Interface changes in a nanobody designed against NleG

The target is the non-LEE-encoded effector NleG from Escherichia coli.

Target sequence: MLRNRILSALPGMGGRNSLQEKISECAFTVDIEKLQCPITLEQPEKGIFVKNSDGSDVCTLFDAAAFSRLTGEDLPHPLTREPITSSMIVSQEQCIYDQAKGNFVIK

Starting nanobody (VHH), numbered sequentially rather than by an antibody scheme: QVQLQESGGGLVEAGGSLRLSCLGSGLTSPMDTMGWFRQAPGKEREFVASINRDGKLINYADSVKGRFTISRDNAKNTVYLQMSSLKPEDTAVYYCAGKQGFRPNVWGQGTQVTVSS

Predicted structure:
Amino acid sequence: MLRNRILSALPGMGGRNSLQEKISECAFTVDIEKLQCPITLEQPEKGIFVKNSDGSDVCTLFDAAAFSRLTGEDLPHPLTREPITSSMIVSQEQCIYDQAKGNFVIK
Amino acid sequence: QVQLQESGGGLVEAGGSLRLSCLGSGLTSPMDTMGWFRQAPGKEREFVASINRDGKLINYADSVKGRFTISRDNAKNTVYLQMSSLKPEDTAVYYCAGKQGFRPNVWGQGTQVTVSS
Repeated sequence: MLRNRILSALPGMGGRNSLQEKISECAFTVDIEKLQCPITLEQPEKGIFVKNSDGSDVCTLFDAAAFSRLTGEDLPHPLTREPITSSMIVSQEQCIYDQAKGNFVIK
Repeated sequence: QVQLQESGGGLVEAGGSLRLSCLGSGLTSPMDTMGWFRQAPGKEREFVASINRDGKLINYADSVKGRFTISRDNAKNTVYLQMSSLKPEDTAVYYCAGKQGFRPNVWGQGTQVTVSS
């Protein structure tokens, strides 16, 4: 968990820096077929799970690079239009597929 | 029921240009994401470009950056792909795709683009 502190030294970068750190920490290589990113419309090679809102237990899979650009542009969640917070970004191990919902959920 | 229809494909010489259109029907609001994919004979379908609802987030495959431009007109429920500096390796069936809410992606039937040398 060692970080280069250069990014944390820049004024006004704390919130964006926190999201990018969480994205890097939680991104994973996708090996589950039929999972498509709402930004790229295809299954990502490197993915990230993001809760649909801060209070939701339901997660959407995104391409990690596309999601990083979304957050860098300060854009909201593409499907719910909720603001994106670092608590919405979760690790692969926190999620399990719920067949009844046809989506991933927090364990 | 949402449907997507591509148009604008055809035969064009290398170095030429072509504009593809994709019309959405059955929509009550603009799609959250629209995009273009292509499939050449004997190859897997590959991503070309995508654009979010308000046009602020655009992604391109590396192979088309600087040559292709995606855009959309939400009043017409249409997404465009302006293709320039076309190469024979751009020859493929081009598919439009869209995402609305948490529903599965919607796909068009495809339009053939053929780039002759």

All structures, and every verdict on whether a change helps, harms or preserves binding, are computed rather than measured.

Design 1 makes T33S, I58F and F102E in the starting nanobody, the first incumbent. Binder Thr33 (CDR1) hydrogen-bonds to the backbone of target Pro38 and rests against Ile39 and Leu41. The backbone of Ile58 (CDR2) bonds to target Arg69, and Phe102 (CDR3) covers target Asn52, Leu79 and Thr80. Predicted affinity shows a steep decline from the incumbent. No reliable pose emerges. A carboxylate may be a poor substitute for a ring beside target Leu79, but the three effects cannot be separated.

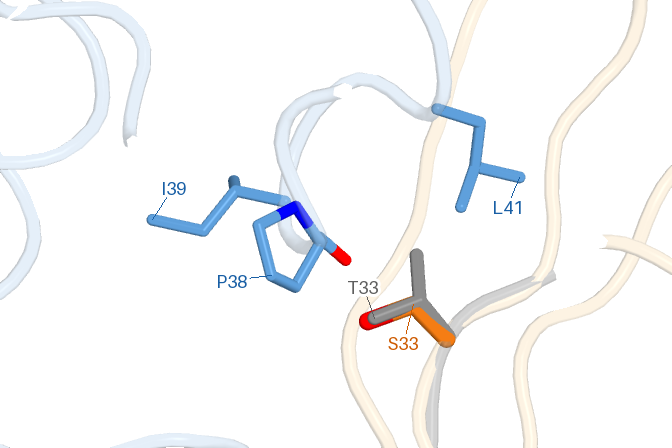
T33S overlaid on the earlier pose, with the old side chain gray, the new one orange, and target Pro38, Ile39 and Leu41 blue. Only one of the repeated predictions is pictured each time, with dashes for its possible hydrogen bonds; the description keeps to bonds found in a majority of the models.

Design 2 alters the binder by T33K, L57W and K99V. Thr33 sits on the target's Pro38–Leu41 loop, Leu57 (CDR2) meets target Ile39 and the helical residues Arg69 and Leu70, and Lys99 (CDR3) lies along target Pro38, Leu41 and Leu79. The modelled grip is greatly loosened, and the binder cannot be placed with confidence. One possible cause is the cost of burying a long, charged Lys33 against a largely nonpolar loop.

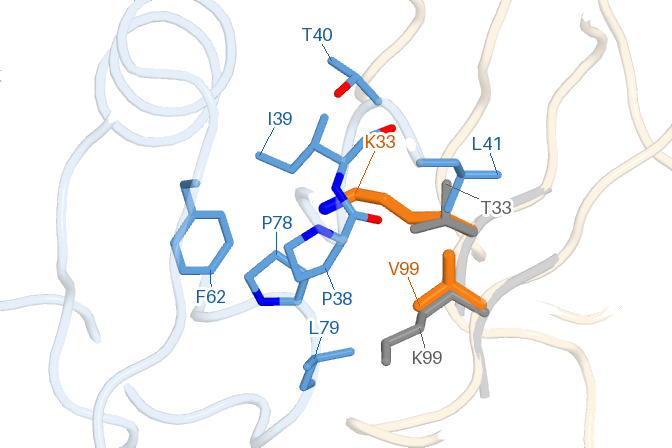
T33K and K99V overlaid on the earlier pose, near target Pro38, Ile39, Leu41 and Leu79.

Design 3 carries D32N alone. Binder Asp32 (CDR1) touches target Leu79 and forms a salt bridge with target Arg81. In summary, the prediction is a large setback, with no dependable pose. Asparagine keeps the shape of aspartate but lacks its charge, so the starting nanobody probably relies on this ion pair.

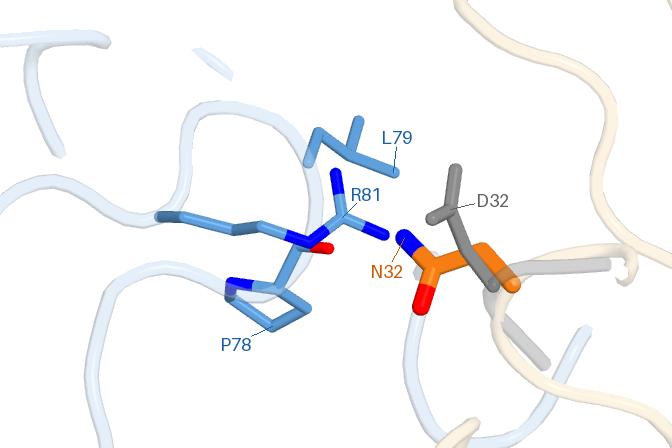
D32N overlaid on the earlier pose, with target Pro78, Leu79 and Arg81.

Design 4 combines N52Y, R53E and K99R. In CDR2, the binder's own Asn52 grazes target Leu75, and Arg53 holds a like charge close to target Arg81. Lys99 contacts target Pro38, Leu41 and Leu79. Predicted binding after these changes is better than that of the incumbent, and all three are carried forward. Tyr52 rests on target Leu70 and Pro78 and hydrogen-bonds to Arg81, which also gains a salt bridge from Glu53. Arg99 keeps target Pro38 and Leu41, although neither it nor Asp32 now reaches Leu79, and binder Ser50 loses its bond to the target's Ile39 backbone. Turning repulsion into attraction and adding aromatic surface both plausibly help.

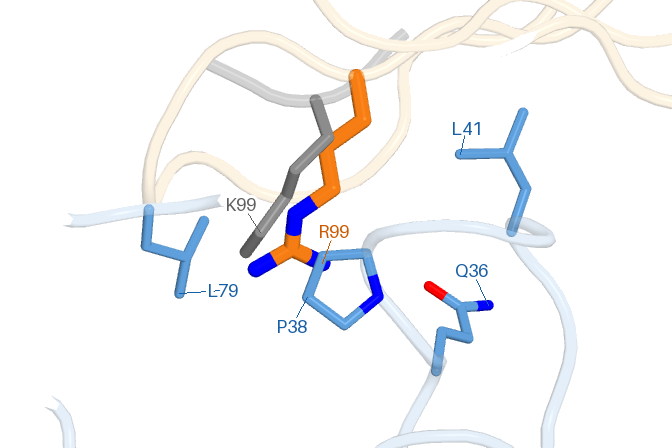
K99R with target Gln36, Pro38, Leu41 and Leu79.

Design 5 introduces T33Y, A97L and N105I, all around target Leu41. Binder Thr33 lies against that leucine, Ala97 (CDR3) just reaches it, and Asn105 (CDR3) touches it while hydrogen-bonding to its backbone and to target Gln36. Computed affinity falls far below the incumbent's, and the pose is uncertain. Larger side chains at binder positions 33 and 97 may leave too little room for the target loop.

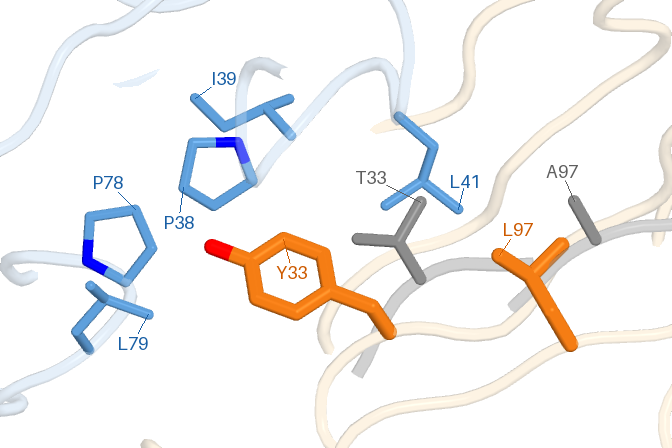
T33Y and A97L with target Pro38, Ile39, Leu41, Pro78 and Leu79.

Design 6 applies D32N to the design 4 incumbent, in which Asp32 still pairs with target Arg81. The predicted grip stays about as it was, and the change is not kept. Asn32 only brushes target Pro78 and Arg81. The contrast with design 3 suggests that binder Glu53 now supplies a second counter-charge, making the one at position 32 dispensable.

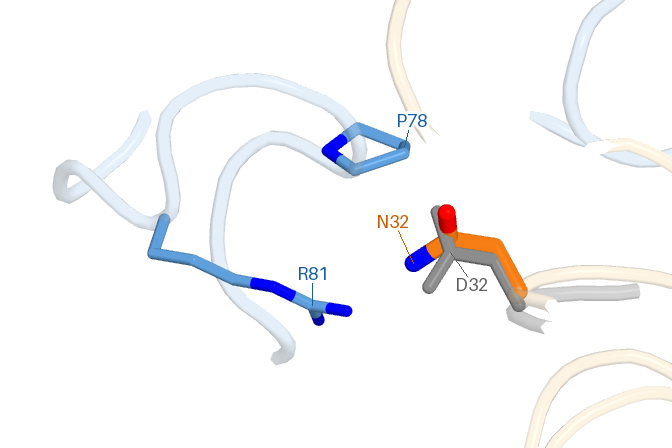
D32N with target Pro78 and Arg81.

Design 7 makes N105I alone, replacing the asparagine that bonds to target Gln36 and the Leu41 backbone. The computed result is an improvement, and this design becomes the incumbent. Ile105 leans on both target residues without hydrogen bonds, while binder Arg99 trades its Leu41 contact for a bond to the target's Pro38 backbone. Nonpolar contact may be worth more here than polar bonds that compete with water. The decline in design 5 therefore probably stems from T33Y, A97L or both.

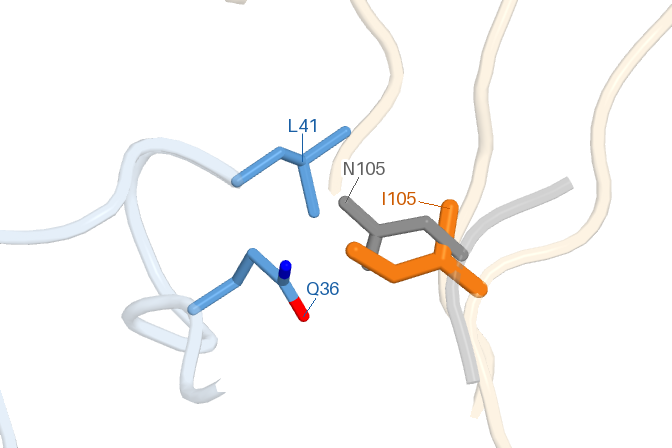
N105I with target Gln36 and Leu41.

Design 8 brings together G35D, Y52F and F102D. Binder Gly35 (CDR1) lightly touches target Leu41. Tyr52 contacts target Ile39, Leu70 and Pro78 and bonds to Arg81, and Phe102 covers target Leu79 and Thr80. Binding is predicted to be far worse than the incumbent's, with no settled pose. Two new carboxylates beside target leucines seem likelier causes than the missing tyrosine hydroxyl, though no change is isolated.

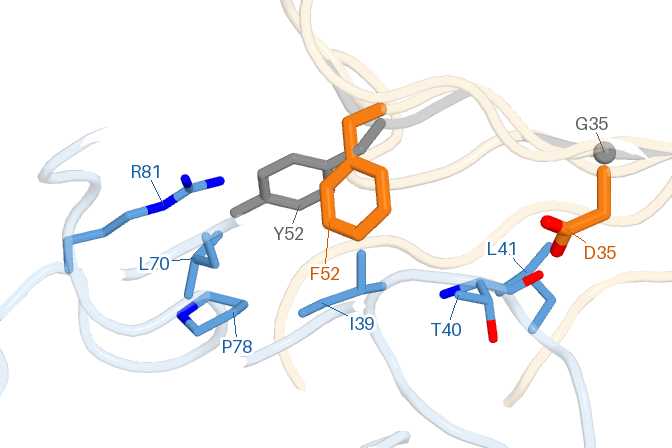
Y52F and G35D overlaid on the earlier pose, near target Ile39, Leu41, Leu70, Pro78 and Arg81.

Design 9 contains Y52N, E53D and G101L. Binder Tyr52 sits among target Ile39, Leu70 and Pro78, Glu53 pairs with target Arg81, and Gly101 (CDR3) skims target Leu79. Expected affinity declines sharply from the incumbent. No trustworthy contacts can be read, but the shorter CDR2 side chains may fall short of their partners, and leucine may disturb a CDR3 turn that glycine permits.

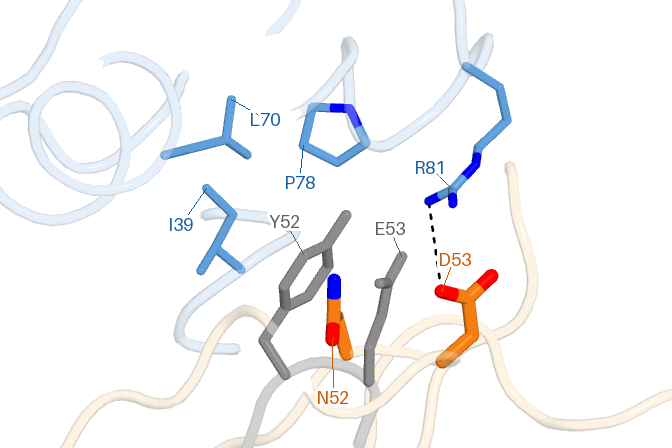
Y52N and E53D with target Ile39, Leu70, Pro78 and Arg81.

Design 10 alters the binder by T33V, Y52L and R99K. In the incumbent, Thr33 bonds to the backbone of target Pro38 and Ile39, Tyr52 spans target Ile39, Leu70, Pro78 and Arg81, and Arg99 touches and bonds to target Pro38. The modelled grip is essentially unchanged, so the incumbent stands. Val33 nestles against target Pro38, Ile39 and Leu41, Leu52 retains only Pro78, and Lys99 meets Leu41 and Leu79. The Glu53 salt bridge and the contacts of Ser50 with target Thr40 disappear, while binder Asp32, Phe37 and Phe47 pick up target Leu79, Glu42 and Thr40, respectively. Added packing appears to offset the lost polar bonds.

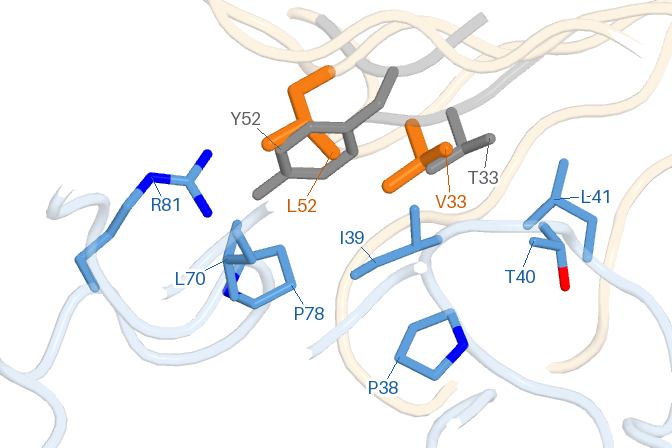
T33V and Y52L with target Pro38, Ile39, Leu41, Leu70 and Pro78.

Design 11 makes T33A, removing the hydroxyl that bonds to the target backbone and shortening a side chain that touches target Ile39 and Leu41. The prediction amounts to a neutral change, which is not adopted. Ala33 keeps only Leu41. Framework Phe37 gains contact with target Glu42, and Ser50 loses its bond to the target's Thr40 backbone. The hydrogen bonds of Thr33 thus seem optional in this background, and small size may matter more.

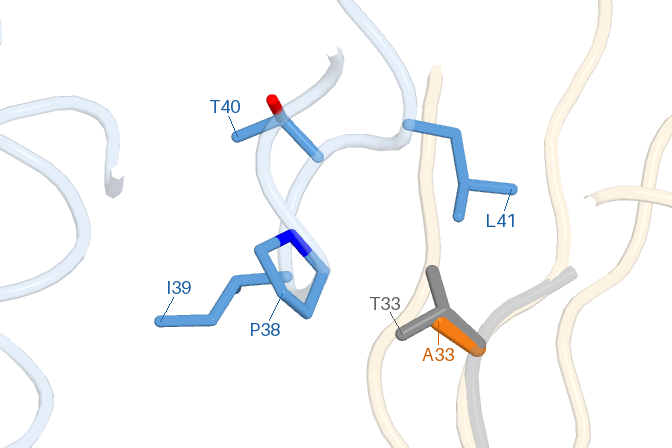
T33A with target Pro38, Ile39, Thr40 and Leu41.

Design 12 makes I58V, at a CDR2 residue whose backbone bonds to target Arg69. Computed binding is on par with that of the incumbent, which is retained. Val58 makes the same bond, and binder Arg99 regains contact with target Leu41. A main-chain interaction is presumably indifferent to so small a trim of the side chain.

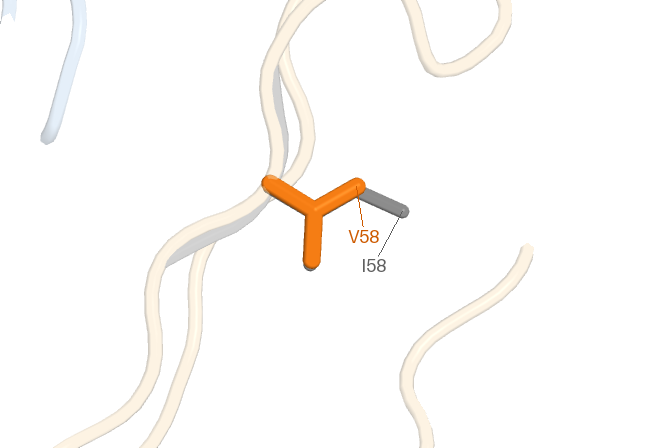
I58V, with no target residue near enough to be drawn.

Design 13 combines M34K, L57S and I58D. Binder Met34 (CDR1) has marginal contact with target Leu41, Leu57 lies on target Arg69 and Leu70, and Ile58 makes the backbone bond to Arg69. Predicted affinity drops far below the incumbent's, and no reliable complex is obtained. Serine may strip nonpolar cover from the target helix. Position 34 also usually points into the nanobody core, where lysine could unsettle CDR1.

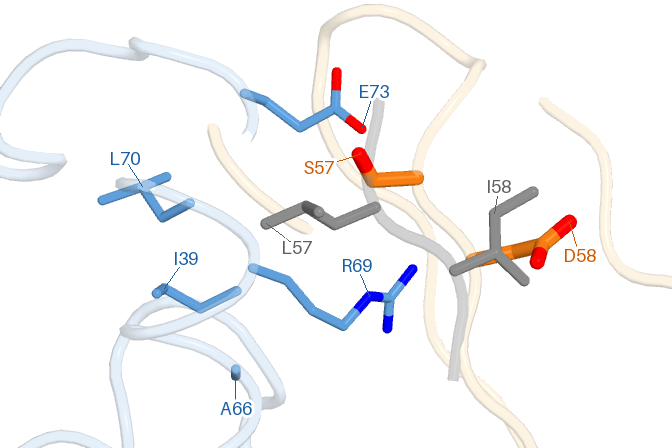
L57S and I58D overlaid on the earlier pose, with target Ile39, Ala66, Arg69, Leu70 and Glu73.

Design 14 alters the binder by D54N, I58T and Q100R. Neither Asp54 (CDR2) nor Gln100 (CDR3) touches the target consistently, and Ile58 bonds to target Arg69 through its backbone. The predicted grip is tightened, and all three changes enter the incumbent. Asn54 grazes target Leu75, Thr58 keeps the backbone bond, and Arg100 has no lasting partner. Binder Tyr52, Arg99 and Phe102 gain contact with target Leu75, Leu41 and Asn52, respectively. Binder Lys56 leaves target Leu75, Ile105 leaves Gln36, and Arg99 loses its bond to Pro38. These exchanges do not clearly explain the gain.

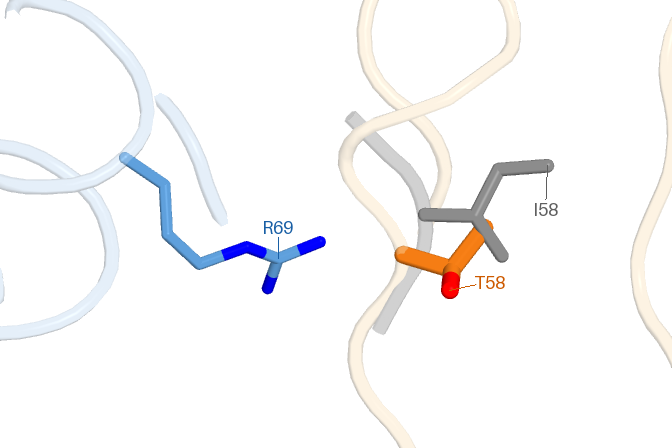
I58T with target Arg69.

Design 15 carries Y52T alone. Binder Tyr52 now contacts target Ile39, Leu70, Leu75 and Pro78. The computed result is a severe setback, and the pose is undetermined. Threonine is probably too short and polar to fill this hydrophobic patch, whereas the larger, nonpolar leucine is tolerated in the context of design 10.

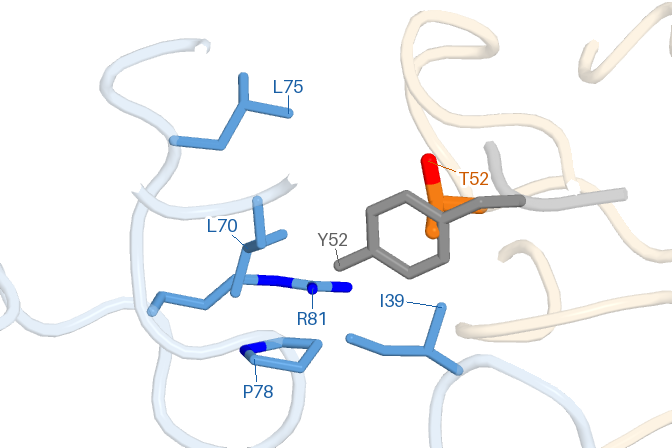
Y52T with target Ile39, Leu70, Leu75, Pro78 and Arg81.

Design 16 introduces M31L, Y52D and I105N. Binder Met31 (CDR1) has no persistent target contact, Tyr52 occupies the patch just described, and Ile105 rests on target Leu41. Binding after these changes is expected to be far worse than the incumbent's. Leu31 also lacks a steady partner, Asp52 merely brushes target Leu75, and Asn105 recovers its bonds to target Gln36 and the Leu41 backbone. Binder Ser50 leaves target Thr40 and takes over the Ile39 backbone bond from Thr33, while framework Phe37 and Phe47 gain target Glu42 and Thr40. The recovered bonds apparently cannot repay the loss of nonpolar surface at binder positions 52 and 105, consistent with designs 7 and 15.

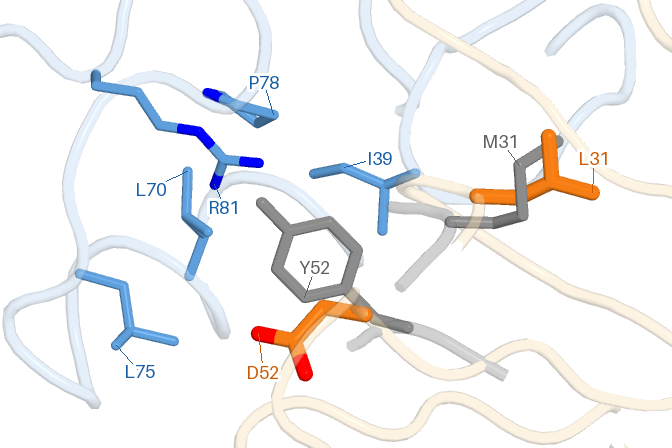
Y52D and M31L with target Ile39, Leu70, Leu75, Pro78 and Arg81.

Design 17 makes G35Y, at a binder glycine that lies just within reach of target Leu41. Modelled affinity shows a large decline from the incumbent, with no credible pose. The absence of a side chain probably leaves room for the target leucine, and a tyrosine ring would take that space. Aspartate may intrude in the same way in design 8.

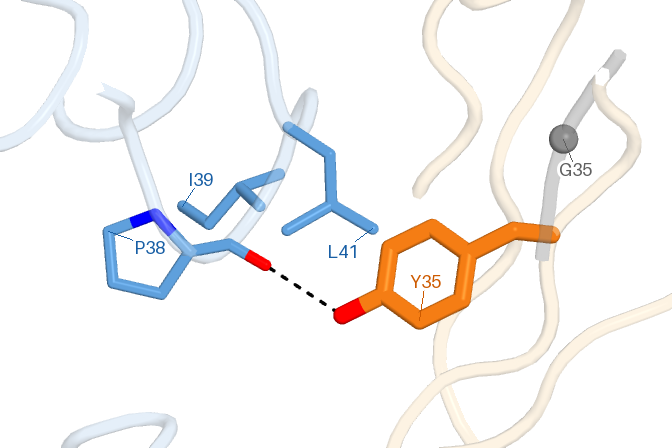
G35Y with target Pro38, Ile39 and Leu41.

Design 18 alters the binder by M34F, R99W and G101F. Met34 and Gly101 make glancing contact with target Leu41 and Leu79, respectively, and Arg99 lies along target Pro38 and Leu41. The predicted grip is much looser, and the binder's placement is uncertain. The added aromatic side chains may crowd the interface or distort the binder's loops, but none can be singled out.

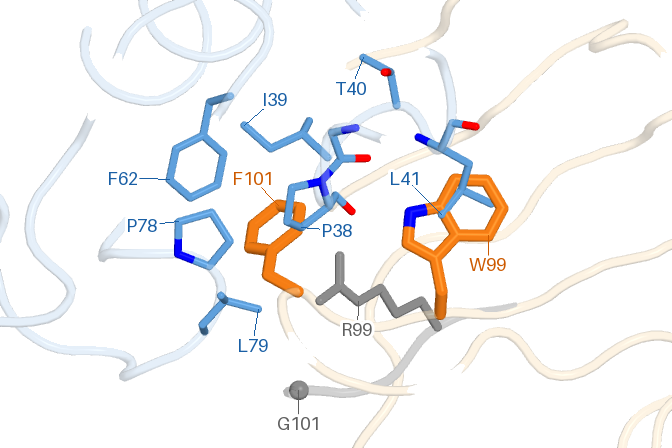
R99W and G101F overlaid on the earlier pose, near target Pro38, Leu41, Pro78 and Leu79.

The best design overall is design 14, which carries N52Y, R53E, D54N, I58T, K99R, Q100R and N105I. It is predicted to bind far better than the starting nanobody, and its interface is modelled with confidence.

Final sequence: QVQLQESGGGLVEAGGSLRLSCLGSGLTSPMDTMGWFRQAPGKEREFVASIYENGKLTNYADSVKGRFTISRDNAKNTVYLQMSSLKPEDTAVYYCAGRRGFRPIVWGQGTQVTVSS

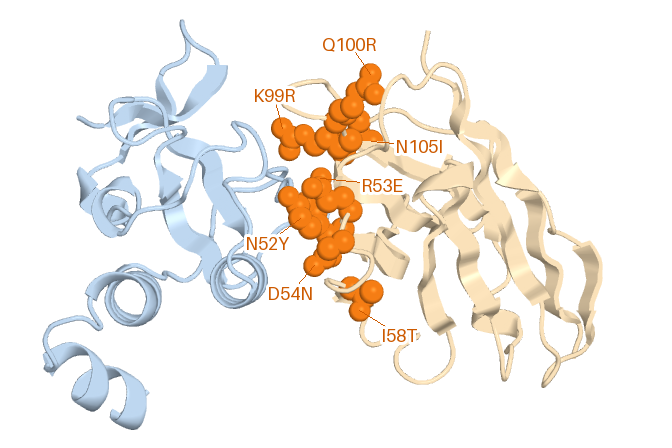
The final complex, with the target pale blue, the binder pale orange and the side chains that differ from the start as orange spheres.

The predictions favor a binder that makes room for the target's Pro38–Leu41 loop and surrounds Leu41 with nonpolar surface. That means glycine at binder position 35, a small residue at 33 (threonine, alanine or, in combination, valine), and isoleucine over asparagine at 105, with Phe37 and a long arginine or lysine at 99 alongside. Binder position 52 calls for a sizeable hydrophobic side chain, such as tyrosine, facing target Ile39, Leu70, Leu75 and Pro78. Target Arg81 is best met by an acidic residue at binder position 32 or 53, and having both appears to give a reserve. Binder position 58 acts through its backbone and accepts isoleucine, valine or threonine.

Binder Leu57, on the target helix, and Phe102, over target Leu79 and Thr80, seem worth keeping, although they are only ever replaced in combination. The predictions disfavor short polar residues at 52, bulk at 35, and removal of the only acid facing target Arg81. With less certainty, they also disfavor large side chains at 33 or 101 and carboxylates at 102.